The starting design is a nanobody of 112 residues directed at a YhcH/YjgK/YiaL family protein from Prolixibacteraceae. Every structure and binding outcome here comes from computational modelling, with nothing measured. Residues are numbered sequentially along each chain, not by an antibody scheme.

Target sequence: MITDQLKTLYRYKALFPELYNYLLQNDINSLGFGKHEISDTLFVLVNEYETNTNDIDILENHLKYIDFQIILAGSEKVALADSYISMHKQYDNEADYELVKAYPFFLNFTKNSFMVFYPNEYHHPGIIANKPEKVKKIVFKIKI

Starting nanobody: EVQLVESGGGLVQAGGSLRLSCVASGITSSSLGMAWYRQPPGNERDWVATIINGSTEYADSVKGRFTVSRDNAKNTLYLQMNSLEPEDTATYYCWDMLNDIWGQGTLVTVSS

The nanobody sits on a largely helical surface. In CDR1, Thr28 and Ser29 hydrogen-bond to the target backbone, while Leu32 meets target Leu6 and Ile28. In CDR2, Ile52 rests against target Leu6, Lys7 and Asn112, Asn53 hydrogen-bonds to Asn29 and Lys111, and Ser55 adjoins Lys111. In CDR3, Trp95, Met97, Leu98 and Asp100 together cover target Leu6, Lys7, Tyr10, Tyr20 and Leu23. Each step mutates the incumbent, the best design so far, and is compared with it.

## Step 1: Ser29

Mutating Ser29 to Arg leaves predicted binding essentially unchanged. The serine lies against target Asn26 and Asp27 and hydrogen-bonds to the Asn26 backbone, whereas arginine only grazes Leu24. These serine contacts appear dispensable, and the starting design remains the incumbent.

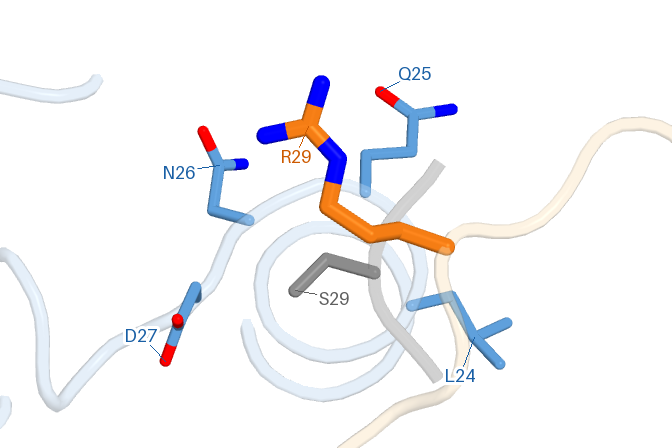
Ser29 to Arg beside target Leu24 to Asp27, with the old side chain gray, the new one orange and target residues blue. Dashes in these pictures mark polar contacts in a single prediction; the text goes by what most predictions agree on, which may be fewer bonds.

## Step 2: Met97

With Met97 to Tyr, predicted binding is much weaker. Methionine nestles against target Leu6 and Lys7, but the variant cannot be placed reliably. A rigid ring may fit poorly where a flexible chain can adapt.

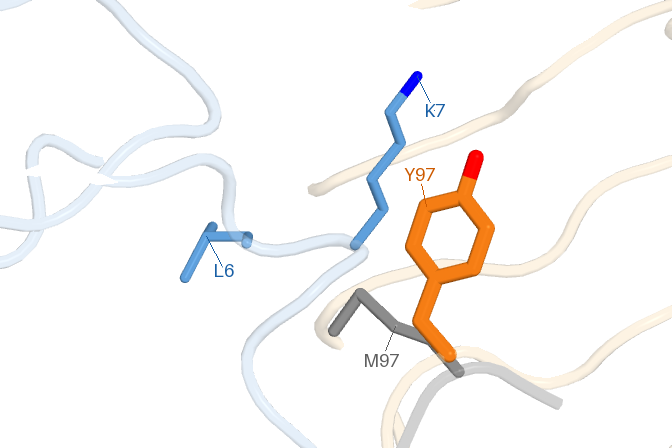
Met97 to Tyr near target Leu6 and Lys7.

## Step 3: Asn53 and Gly54

Asn53 to Ile with Gly54 to Arg makes predicted binding far weaker, and no dependable complex emerges. Isoleucine cannot reproduce the side-chain hydrogen bond to target Asn29, and arginine brings bulk and positive charge close to target Lys111. Either could be responsible.

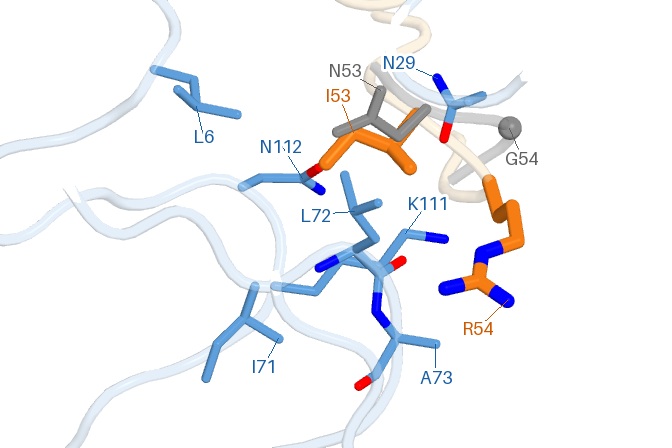
Asn53 to Ile and Gly54 to Arg, overlaid on the earlier pose near target Asn29, Lys111 and Asn112.

## Step 4: Ser30 and Asp100

Ser30 to Gly with Asp100 to Asn gives stronger predicted binding. Ser30 only brushes target Leu24, while glycine lies loosely along Leu23 through Asp27. Asn100 keeps the aspartate's contact with target Tyr10. Added loop flexibility or the removal of a charge might help, but the contacts offer no clear explanation. Both mutations enter the incumbent.

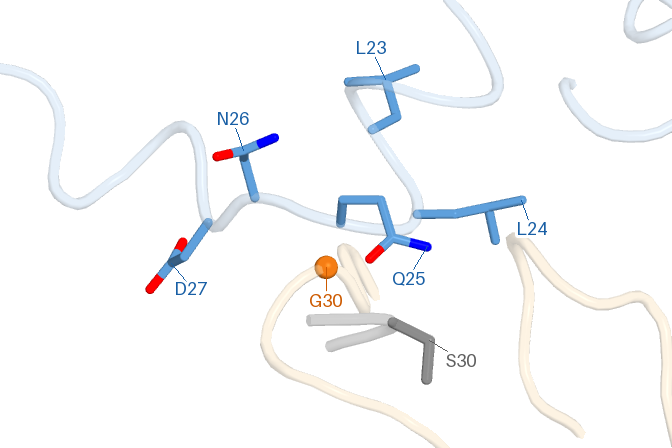
Ser30 to Gly beside target Leu23 through Asp27.

## Step 5: Leu98

Predicted binding becomes much weaker when Leu98 is mutated to Val. Leucine sits against target Tyr20, Leu23 and Leu24, and its backbone hydrogen-bonds to Tyr20. The variant has no trustworthy placement. Valine is also hydrophobic, but its shorter, beta-branched chain probably cannot reach as far into this patch.

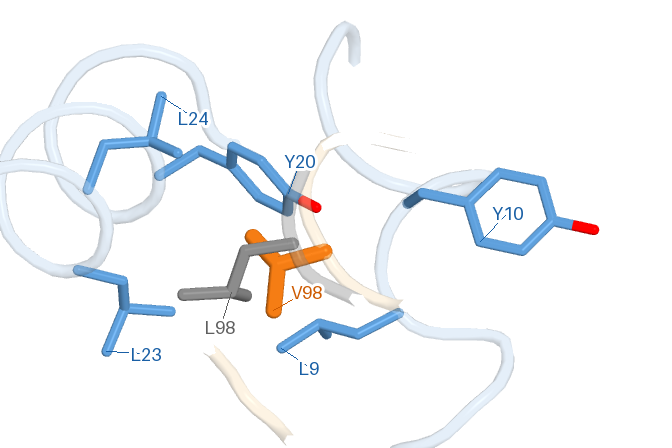
Leu98 to Val, overlaid on the earlier pose near target Tyr20, Leu23 and Leu24.

## Step 6: Ile52 and Leu98

Combining Ile52 to Met and Leu98 to Arg yields far weaker predicted binding, with the docking left uncertain. Methionine changes the shape presented to target Leu6, Lys7 and Asn112. Arginine would put a charge on the nonpolar patch around target Leu23, a plausible cost that this pair does not isolate.

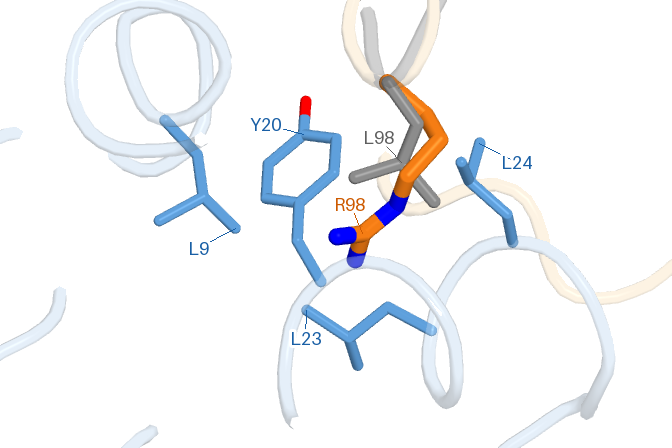
Leu98 to Arg, overlaid on the earlier pose near target Tyr20, Leu23 and Leu24.

## Step 7: Met97 and Leu98

For Met97 to Ala with Leu98 to Asn, predicted binding is much weaker. The model finds no convincing arrangement. Alanine removes most of the chain that meets target Leu6 and Lys7, and asparagine offers a polar amide to Leu23 and Leu24, so both likely erode hydrophobic contact.

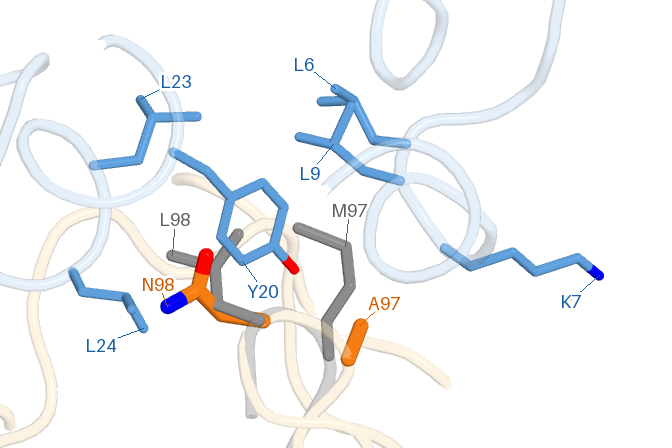
Met97 to Ala and Leu98 to Asn, overlaid on the earlier pose near target Leu6, Lys7, Tyr20 and Leu23.

## Step 8: Ile52 and Ser55

Ile52 to Gln and Ser55 to Tyr together leave predicted binding far weaker and the binding mode unresolved. Glutamine puts a polar group where isoleucine meets target Leu6, while tyrosine replaces the small serine that hydrogen-bonds to Lys111. Lost nonpolar contact and crowding are both possible causes.

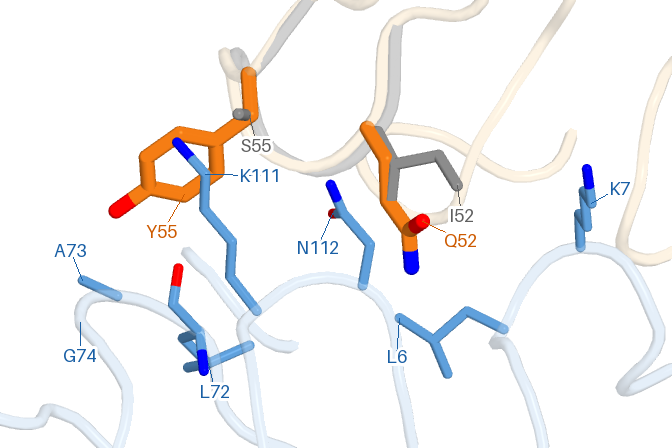
Ile52 to Gln and Ser55 to Tyr, overlaid on the earlier pose near target Leu6, Lys111 and Asn112.

## Step 9: Thr28 and Met97

Thr28 to Leu with Met97 to Ala results in much weaker predicted binding, without a well-defined complex. Leucine lacks the hydroxyl that bonds to the target's Leu24 backbone, and alanine again shortens the chain facing Leu6 and Lys7. Both Ala97 variants fare poorly, though each carries a second mutation.

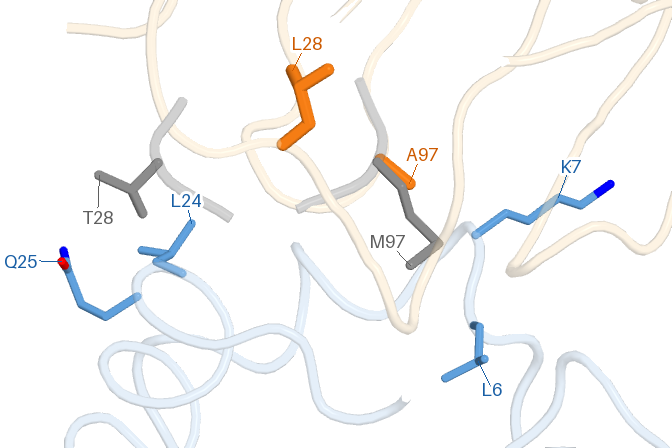
Thr28 to Leu and Met97 to Ala, overlaid on the earlier pose near target Leu6, Lys7 and Leu24.

## Step 10: Leu98

Mutating Leu98 to Tyr makes predicted binding far weaker. The variant finds no settled position on the target. Since both a smaller and a larger residue are costly on their own, the patch formed by target Tyr20, Leu23 and Leu24 appears to select for leucine's shape.

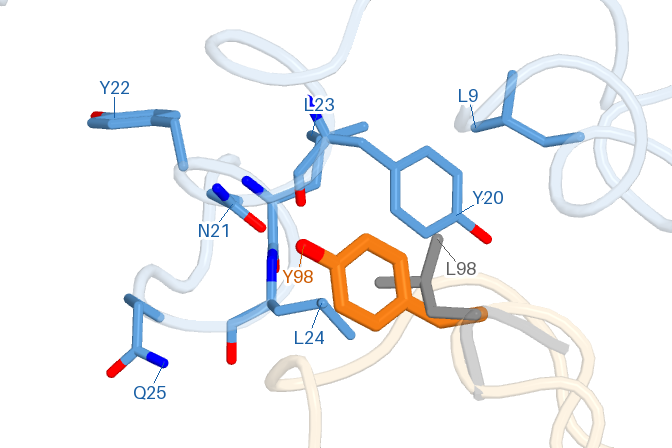
Leu98 to Tyr, overlaid on the earlier pose near target Tyr20, Leu23 and Leu24.

## Step 11: Leu32 and Ile52

Predicted binding is weaker with Leu32 to Phe and Ile52 to Pro. Phenylalanine keeps leucine's contacts with target Leu23 and Ile28 and adds Leu9 and Ile70. Proline, however, gives up Lys7 and Asn112 and only skims Leu6. Binder Glu57 gains a salt bridge to target Lys111, but binder Asn53 loses its hydrogen bond to Asn29. The CDR2 losses seem to outweigh the gains.

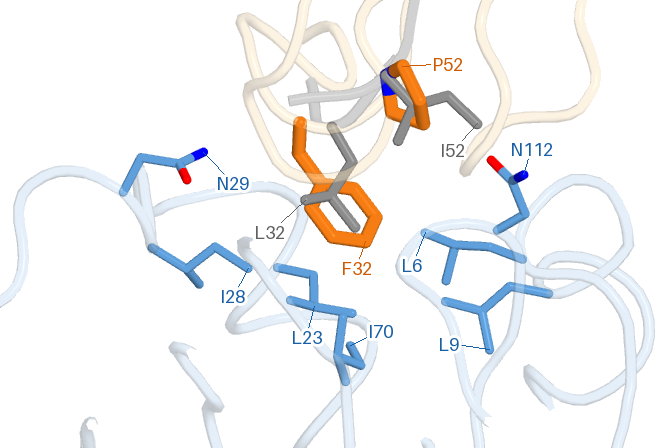
Leu32 to Phe and Ile52 to Pro among target Leu6, Leu9, Leu23, Ile28 and Ile70.

## Step 12: Asn99

Asn99 to Arg produces stronger predicted binding. Asparagine hardly reaches target Leu24, whereas arginine lies against it and hydrogen-bonds to its backbone. The long chain with a polar tip probably suits both parts of that residue, enough to offset the contact lost between binder Ile52 and target Leu6. Arg99 joins the incumbent.

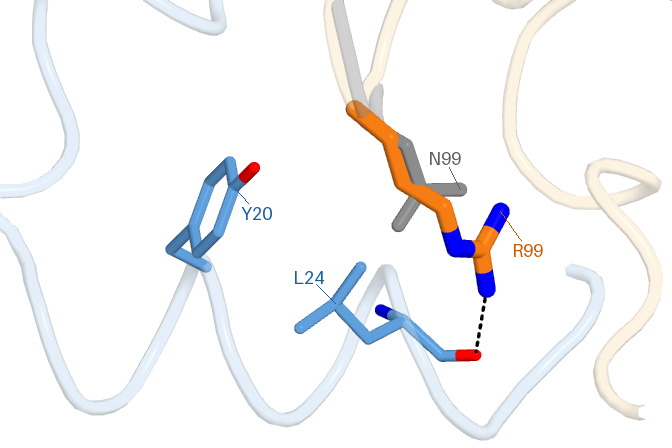
Asn99 to Arg beside target Tyr20 and Leu24.

## Step 13: Leu32 and Leu98

Pairing Leu32 to Ile with Leu98 to Phe gives much weaker predicted binding and no credible docking. In the incumbent, Leu32 touches target Leu9, and Leu98 still covers Tyr20, Leu23 and Leu24. Both mutations keep hydrophobicity but alter shape. The outcome resembles that of Tyr98, although Ile32 may contribute.

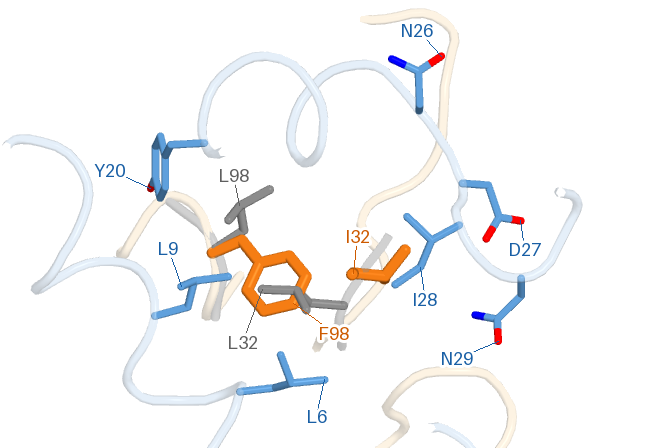
Leu32 to Ile and Leu98 to Phe near target Leu9, Tyr20 and Ile28.

## Step 14: Asn53

With Asn53 to Gly, predicted binding is weaker. Asparagine rests against target Asn29 and hydrogen-bonds to it, while glycine makes only faint contact. A new hydrogen bond from binder Glu57 to target Asn112 does not compensate, which suggests that the amide at position 53 matters.

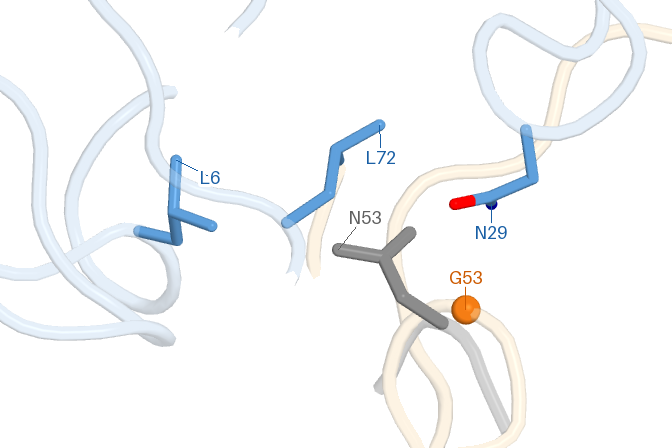
Asn53 to Gly near target Leu6, Asn29 and Leu72.

## Step 15: Ser31 and Ser55

Ser31 to Arg with Ser55 to Asp makes predicted binding stronger. Ser31 scarcely contacts the target, but Arg31 forms a salt bridge and a backbone hydrogen bond with Asp27. Asp55 replaces serine's hydrogen bond to target Lys111 with a salt bridge and also bonds to Asn112. Binder Ser29 and Gly30 gain hydrogen bonds to the Leu24 backbone and Asp27, respectively. Charge complementarity is the likely benefit, though the share of each mutation is unknown. Both are kept.

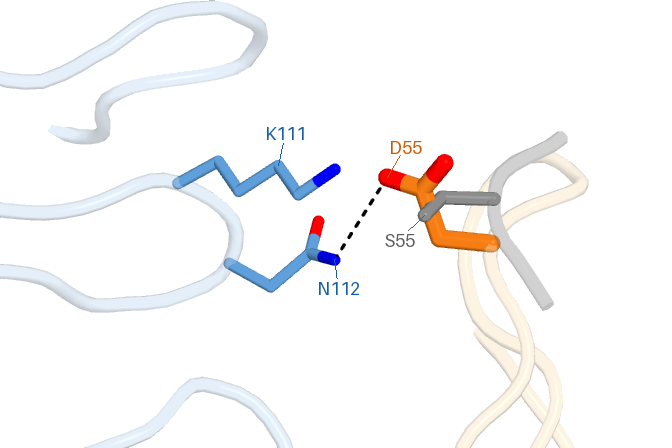
Ser55 to Asp beside target Lys111 and Asn112.

## The final design

The best design carries Gly30, Arg31, Asp55, Arg99 and Asn100. Its predicted binding is much stronger than that of the starting design, and its interface is modelled with moderate confidence.

Final nanobody: EVQLVESGGGLVQAGGSLRLSCVASGITSGRLGMAWYRQPPGNERDWVATIINGDTEYADSVKGRFTVSRDNAKNTLYLQMNSLEPEDTATYYCWDMLRNIWGQGTLVTVSS

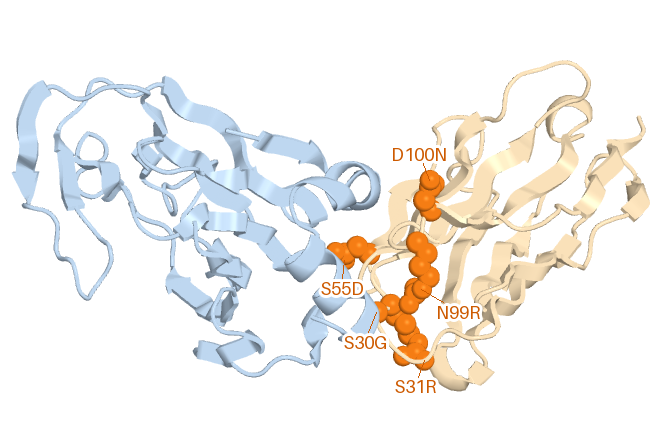
The final complex, with the target pale blue, the binder pale orange and side chains that differ from the start as orange spheres.

## What the target wants

The predictions favor a closely fitted hydrophobic centre on the target's helices. Binder Leu98 covers Tyr20, Leu23 and Leu24, flexible Met97 meets Lys7, and Trp95, never mutated, spans Lys7 and Tyr10. Leu32 and Ile52 add contacts with target Ile28 and Asn112, though neither is tested alone.

Around that centre, the predictions favor polar side chains matched to their partners: an amide at position 53 for target Asn29, arginine at 99 along Leu24, and, as a pair, arginine at 31 facing Asp27 and aspartate at 55 facing Lys111. Gly30 and Asn100 are likewise favored together, while position 29 tolerates arginine without gain.

The changes to avoid are a shorter or aromatic residue at 98, tyrosine at 97 and removal of the amide at 53. Polar residues at 98, alanine at 97 and replacements for Ile52 also look unfavorable, but that evidence comes only from paired mutations.